The target is 5-carboxymethyl-2-hydroxymuconate isomerase, a bacterial enzyme, and the binder is a 115-residue nanobody, numbered sequentially rather than by an antibody scheme.

Target sequence: MPHVEIKYSDNVEINTNDIFDLIEDIINKKDPSAGECKSRAYPCAEYKYSHILVIVSLLTKPHRDEKFTHQLSHELELAIKNHLKQSVYFSLSIEYSLAYYTTNIHLVEGDILRDITHTKKLKK

Starting binder: QVQLQESGGGLVQAGGSLRLSCAVSGIDSGISAMYWYRQAPGKQRELVAIITAKGLIAYADSAKGRFTISRDNTKNTVYLQMDNLKPEDTAVYYCNAFADGRDYWGQGTQVTVSS

Predicted structure:
């Protein structure tokens, strides 16, 4: 289960839901076994420089080698930059989780798992 | 079965235009991410344009400002409008669909741009 974090100076106007979908589609194109990406965005009110940092966290798997990582990184950078309408310092990191990663569904009796996307604009 | 059929390639002079089409059949949802790739002789296949399942678009630097990807969901067809063509655009163009966790490829259509 991939995780996506988008950390950006809040002077940068982005549609985070669009970027989440773009990244998920590209990851699954490169590796259909990846499935749904759990994505979150961090608009930073305190910052130095106009910037965006995108972090993609994947499990280590034999087919996720250097060639895979370079191709994924290239396609993500290209696609994300197409959706950035302001000049920014851009960073993209692909990180691999070790065997100490736990992921599962936590169910609470009498409640349901909500499979929704929620994004808010922080500025007008 | 999912099948992709490219058309619209051909010979064109530099500065000219072509519109490639990719007809998609066999996808029950009618929604898929669609990609255009190209491969010139002696080169690796390279990404040209993306249109995601939700309609988000991205272009390679070589295509920006000259090529336009679009989709007609009622016809299950994806288009690549190529304007101001250059000899460097000469390649076989492939459409690629990603649907239901699988890749599907077309046979390719030749685009040749003469100087």
């Amino acid at each position: 289960m991939p995780h996506v974090e988008i950390k950006y100076s809040d002077n940068v106007e982005i549609n985070t839901n669009d970027i989440f979908d773009l990244i998920e589609d590209i990851i699954n194109k490169k590796d259909p076994s990846a499935g749904e990406c759990k994505s979150r965005a961090y608009p930073c009110a305190e910052y130095k420089y106009s910037h965006i940092l995108v972090i993609v966290s994947l499990l280590t798997k034999p087919h996720r080698d250097e060639k895979f990582t370079h191709q994924l990184s290239h396609e993500l950078e290209l696609a994300i930059k197409n959706h950035l309408k302001q000049s920014v310092y851009f960073s993209l990191s692909i990180e691999y989780s070790l065997a100490y990663y736990t992921t599962n569904i936590h169910l609470v009796e009498g409640d349901i798992l909500r499979d929704i996307t929620h994004t808010k604009k922080l500025k007008k | 079965q999912v099948q992709l059929q490219e058309s619209g390639g051909g010979l064109v002079q530099a500065g000219g235009s072509l519109r490639l089409s990719c007809a998609v059949s066999g996808i029950d949802s009618g929604i898929s991410a669609m990609y255009w790739y190209r491969q010139a002789p002696g080169k690796q296949r390279e990404l040209v344009a993306i249109i995601t399942a939700k309609g988000l678009i991205a272009y390679a630097d070589s295509a920006k400002g000259r090529f336009t990807i679009s989709r007609d969901n009622t016809k299950n067809t994806v288009y690549l409008q190529m304007d101001n063509l250059k000899p460097e655009d000469t390649a076989v163009y492939y459409c690629n669909a990603f649907a239901d966790g699988r890749d599907y490829w077309g046979q390719g259509t030749q685009v040749t741009v003469s100087s």

The site is mostly helical. One stretch of the target runs from D18 to K29, with P32 in the loop beyond, and another runs from E75 to H83. Together they offer a mix of charged, polar and nonpolar side chains.

All structures and changes in binding here are computed, not measured. Each mutant is built on the best design so far, the incumbent, and is compared with it.

## Mutant 1: position 96

The swap is N to L at position 96, in CDR3. The mutant is predicted to perform worse than the incumbent, which remains the starting design.

The binder's N96 hydrogen-bonds to the target's K29. Leucine is similar in size but cannot accept that bond, and the mutant has no reliable modelled pose. The lysine probably needs a polar partner here.

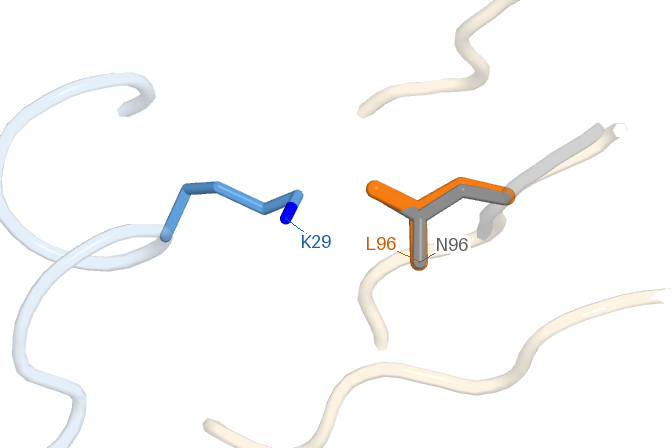
N to L at position 96 beside the target's K29, overlaid on the earlier pose, with the old side chain gray, the new one orange and target residues blue. Throughout, dashed lines are the polar contacts of just the one model drawn; only those that persist from model to model count as bonds in the text.

## Mutant 2: position 101

Swapping G to D at position 101, in CDR3, is predicted to make a poorer binder, so the incumbent stays.

The glycine only grazes the target's P32, and with aspartate the placement of the binder becomes uncertain. So slight a contact explains little, though the loop may need glycine's backbone freedom.

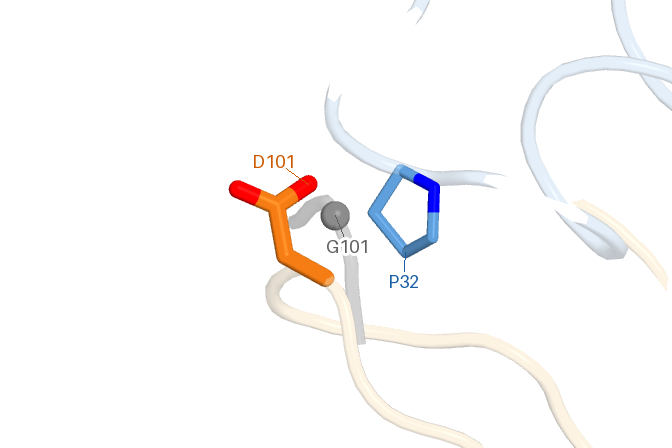
G to D at position 101, with the target's P32.

## Mutant 3: position 103

The swap of D to N at position 103, in CDR3, is predicted to enhance affinity greatly. This mutant becomes the incumbent.

The aspartate lies against the target's K29 and forms a salt bridge with it. Asparagine instead hydrogen-bonds to both the side chain and the backbone of K29, and the binder's Y37 now rests against that lysine too. An amide can donate as well as accept hydrogen bonds, and this two-point hold is plausibly worth more than the charge pair.

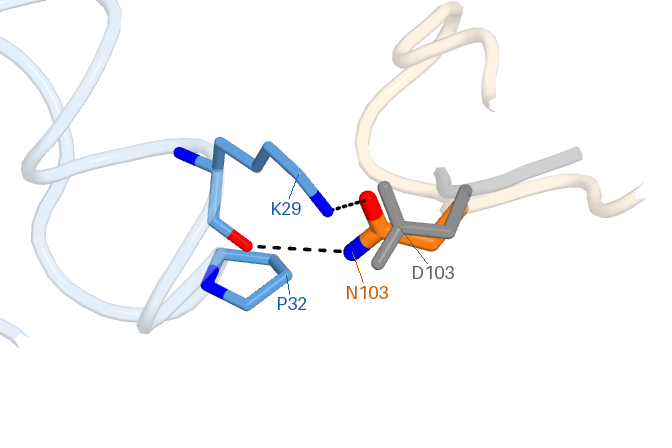
D to N at position 103, with the target's K29 and P32.

## Mutant 4: positions 58 and 96

This mutant combines A to T at position 58, in CDR2, with N to E at position 96. Its predicted complex is much looser than the incumbent's, and both swaps are dropped.

In the incumbent, A58 sits against the target's A79 and N82, while N96 bonds to K29. The mutant cannot be placed with confidence. Threonine may crowd the helix, or glutamate may be too long despite its complementary charge; the two effects cannot be separated.

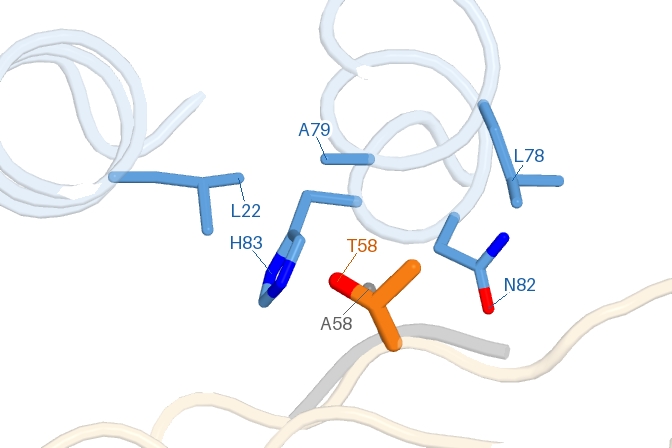
A to T at position 58, with the target's L22, L78, A79, N82 and H83.

## Mutant 5: position 52

With T to R at position 52, in CDR2, the binder is predicted to perform far worse. The incumbent stands.

The threonine just brushes the target's L22 and D25. Arginine might seem suited to the acidic residues nearby, yet no dependable pose emerges. There is perhaps too little room for so long a side chain.

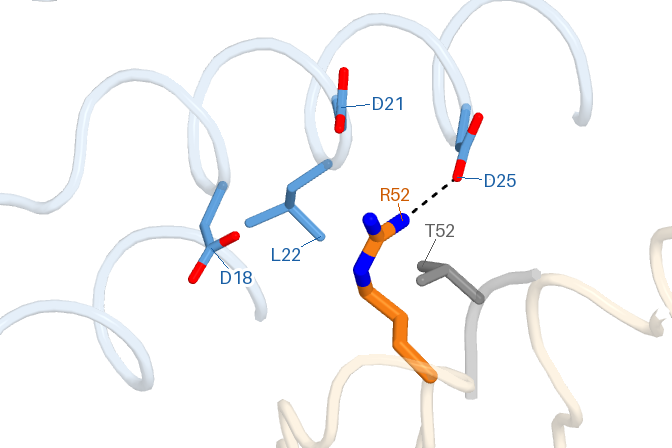
T to R at position 52, with the target's D18, D21, L22 and D25.

## Mutant 6: positions 35 and 56

Here Y to F at position 35, in CDR1, accompanies L to H at position 56, in CDR2. The pair is predicted to make a much poorer binder and is discarded.

The binder's Y35 lies against the target's K29, and its L56 against D18 and H83. The mutant loses a hydroxyl at one position and gains a polar ring at the other. Either could account for its poorly defined pose.

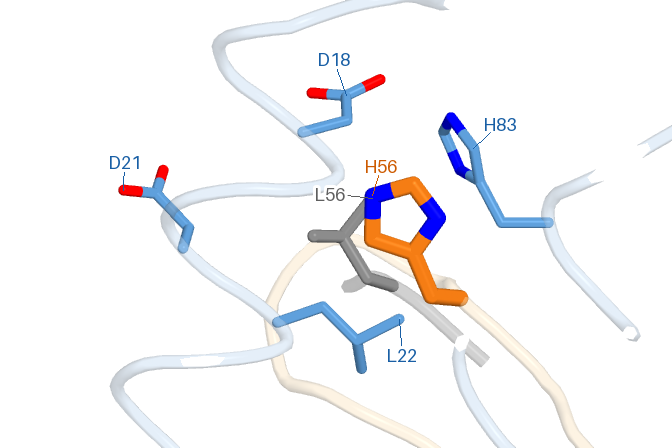
L to H at position 56, with the target's D18, D21, L22 and H83.

## Mutant 7: positions 35 and 50

The swaps are Y to W at position 35 and I to S at position 50, in CDR2. Together they are predicted to reduce affinity sharply, and neither is kept.

Tryptophan puts a bulkier ring where tyrosine meets the target's K29. Serine removes most of the nonpolar side chain that touches the target's I26. The modelled complex is unreliable, and crowding, a cavity or both could be responsible.

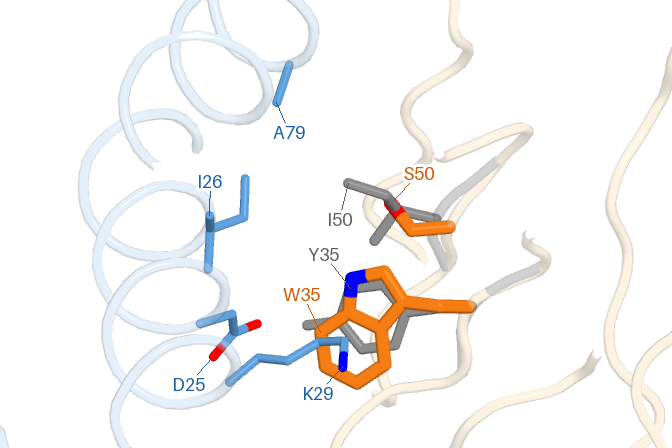
Y to W at position 35 and I to S at position 50, overlaid on the earlier pose, with the target's D25, I26, K29 and A79.

## Mutant 8: positions 35 and 57

This mutant pairs Y to H at position 35 with I to V at position 57, in CDR2. The complex is expected to be far looser, so the incumbent is unchanged.

The binder's I57 bonds to the target's H83 through the backbone, which valine could in principle do too, but the mutant has no trustworthy pose. Suspicion falls on losing the tyrosine beside the target's K29. However, every swap at position 35 comes with a second change, so this remains an inference.

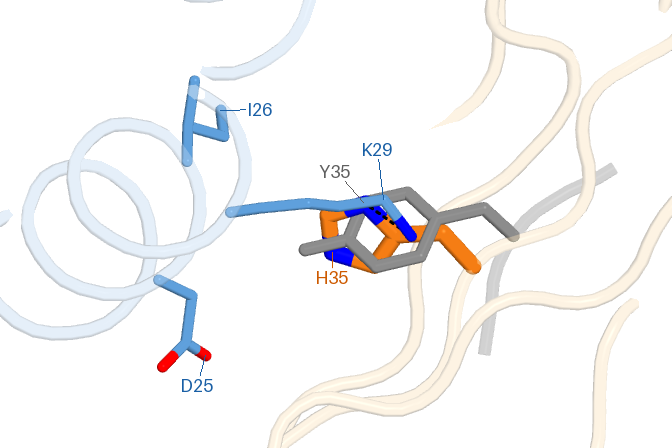
Y to H at position 35, with the target's D25, I26 and K29.

## Mutant 9: position 32

With S to Q at position 32, in CDR1, the binder is predicted to outperform the incumbent, and it takes over that role.

The serine makes no lasting contact with the target, whereas glutamine hydrogen-bonds to the target's D25. The longer side chain apparently carries a donor across a gap that serine cannot span.

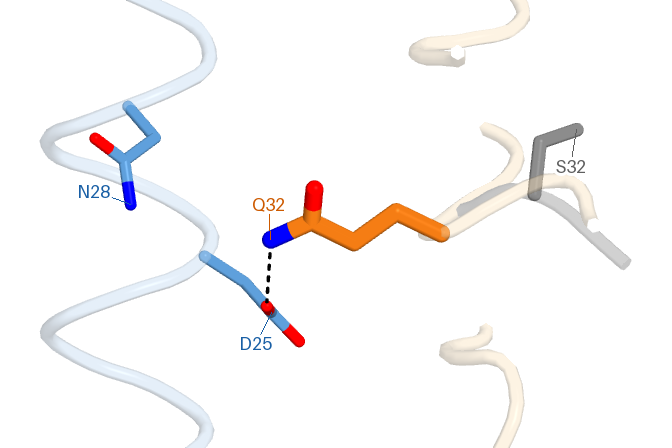
S to Q at position 32, with the target's D25 and N28.

## Mutant 10: position 103

Swapping N to R at position 103 is predicted to leave a far poorer binder. The asparagine stays.

Its two hydrogen bonds to the target's K29 give way to an uncertain pose. Arginine is long and brings a positive charge toward a lysine. Of the three residues tried here, the short neutral amide seems the best match.

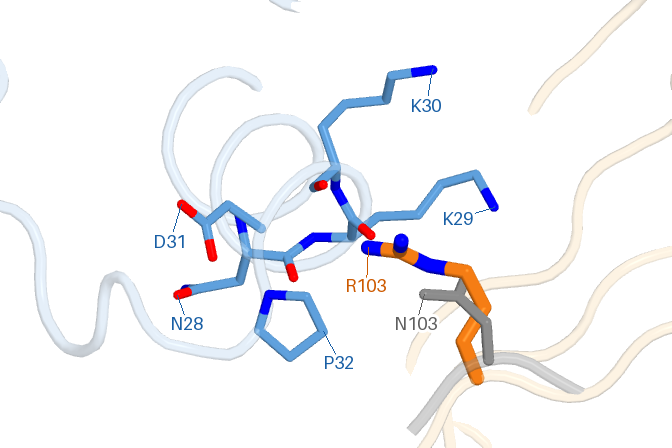
N to R at position 103, overlaid on the earlier pose, with the target's N28, K29, K30, D31 and P32.

## Mutant 11: position 50

The swap of I to T at position 50 is predicted to be strongly affinity-reducing and is not retained.

The isoleucine touches the target's I26. Threonine keeps the branched shape but is smaller and more polar, and no convincing pose results. This single swap suggests a need for nonpolar bulk, which also fits the earlier serine mutant.

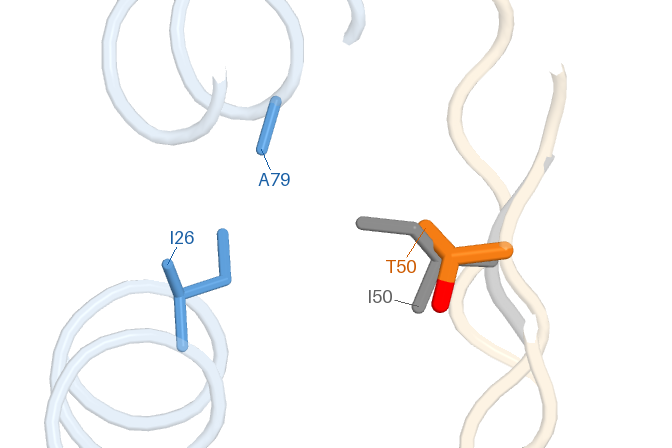
I to T at position 50, with the target's I26 and A79.

## Mutant 12: positions 33 and 100

The swaps are A to L at position 33, in CDR1, and D to N at position 100, in CDR3. The predicted complex is tighter, and both enter the new incumbent.

Alanine makes no consistent contact, but leucine lies against the target's D25 and K29; even charged side chains offer carbon surface for packing. Position 100 stays clear of the target with either residue.

The neighbours also shift. The binder's Y35 gains packing and a hydrogen bond with the target's E75. Its Y37 loses contact with K29 and E75, and its I50 with I26. Leucine has the more visible role, but removing a charge at position 100 may also matter, and neither swap is tested alone.

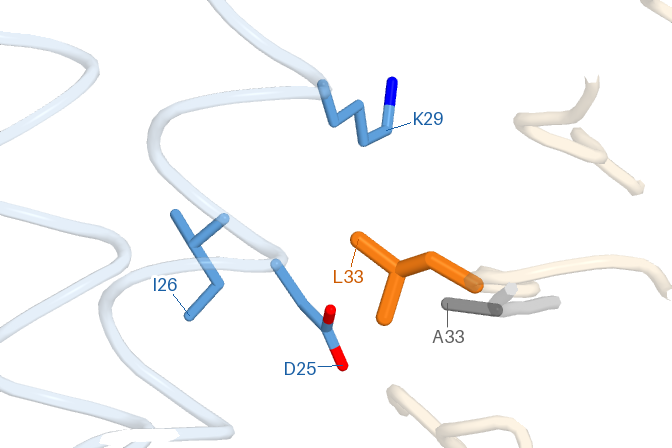
A to L at position 33, with the target's D25, I26 and K29.

## Mutant 13: position 59

With Y to F at position 59, in CDR2, the binder is predicted to perform about on par with the incumbent. The tyrosine is kept.

Both residues make a backbone hydrogen bond to the target's N82, so the hydroxyl appears dispensable. The binder's Y37 gains a hydrogen bond to the target's K29, without an evident benefit.

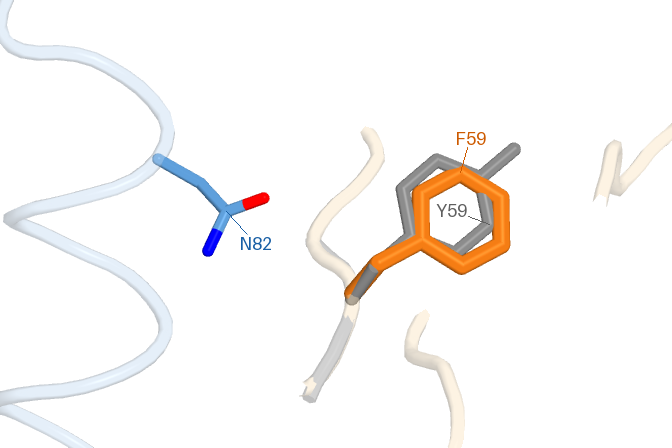
Y to F at position 59, with the target's N82.

## Mutant 14: position 33

Swapping L to Y at position 33 is predicted to give a much poorer binder, so the leucine remains.

Leucine fits against the target's D25 and K29, while tyrosine leaves the binder without a well-defined placement. A space that alanine underfills and leucine occupies is probably too tight for a long, rigid ring.

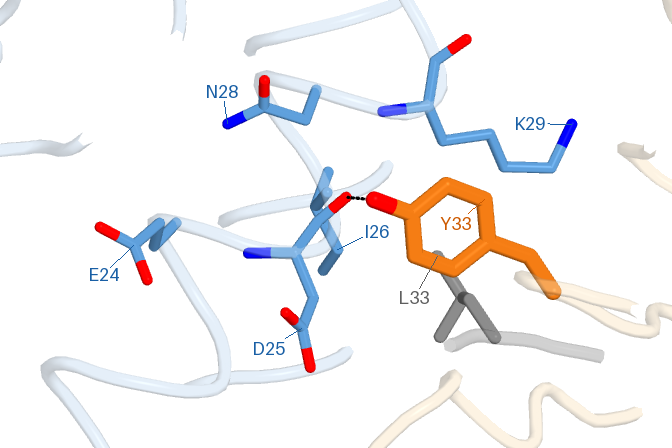
L to Y at position 33, with the target's E24, D25, I26, N28 and K29.

## Mutant 15: positions 57 and 98

This mutant carries I to M at position 57 and F to G at position 98, in CDR3. The combination is predicted to lower affinity greatly, and the incumbent holds.

Methionine preserves the backbone bond to the target's H83. Glycine loses all of phenylalanine's packing on the target's N28, K29 and P32. The binder's Q32 also lets go of D25, while its Y37 gains a bond to E75. The missing ring is the likelier cause, although the swaps are not separated.

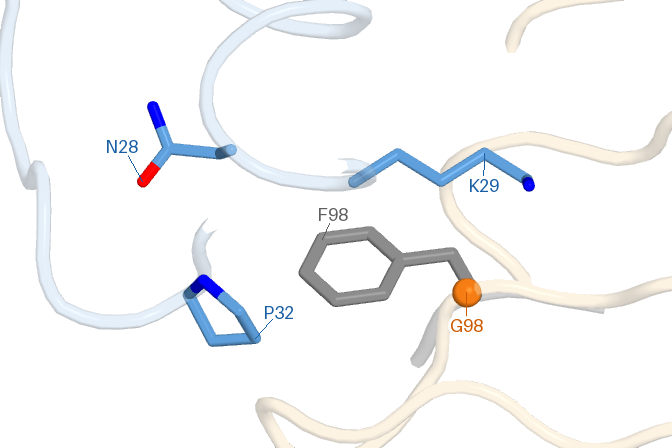
F to G at position 98, with the target's N28, K29 and P32.

## Mutant 16: position 59

With Y to R at position 59, the predicted complex is little different from the incumbent's, and the swap is not adopted.

The backbone bond to the target's N82 again survives. Tyrosine, phenylalanine and arginine fare alike, suggesting that the main chain does the work here.

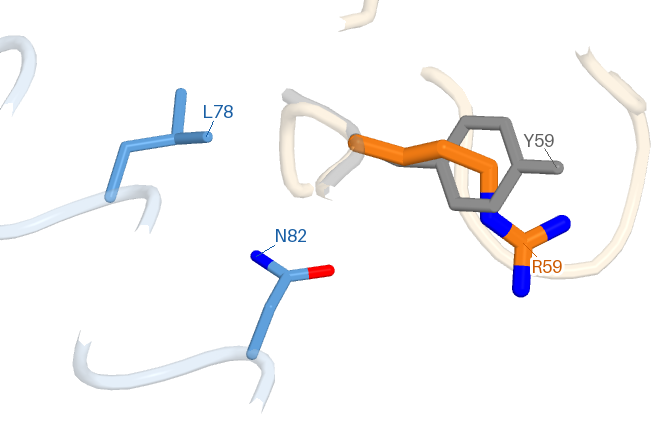
Y to R at position 59, with the target's L78 and N82.

## The resulting design

The best design overall is mutant 12, carrying S to Q at position 32, A to L at position 33, and D to N at positions 100 and 103. It is predicted to bind far better than the start, with a confidently modelled interface.

Final binder: QVQLQESGGGLVQAGGSLRLSCAVSGIDSGIQLMYWYRQAPGKQRELVAIITAKGLIAYADSAKGRFTISRDNTKNTVYLQMDNLKPEDTAVYYCNAFANGRNYWGQGTQVTVSS

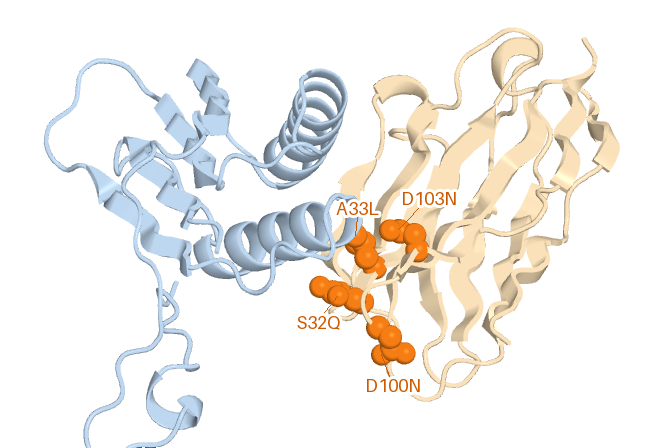
The final complex, with the target pale blue, the binder pale orange and the side chains that differ from the start as orange spheres.

## What this target wants

The predictions favor surrounding the target's K29. The binder's N96 and N103 supply short, neutral hydrogen-bonding groups, while L33, Y35 and F98 supply packing. The F98 ring also covers the target's N28 and P32, and Y35 bonds to its E75. For the target's D25, a long polar donor at binder position 32 is favored, alongside a medium-sized aliphatic residue at 33.

CDR2 carries most of the remaining interface. Its K54 pairs with the target's D21, L56 lies against D18, L22 and H83, and the small A58 meets A79 and N82. Binder positions 57 and 59 bond through the backbone, and 59 tolerates different side chains. In the framework, L47 touches the target's L78.

The predictions argue against arginine at binder positions 52 and 103, tyrosine at 33, leucine at 96, aspartate at 101 and small polar residues at 50. Keeping Y35 and F98 also looks prudent, though that evidence comes only from paired swaps. At this site, fit and hydrogen-bond geometry appear to count for more than complementary charge alone.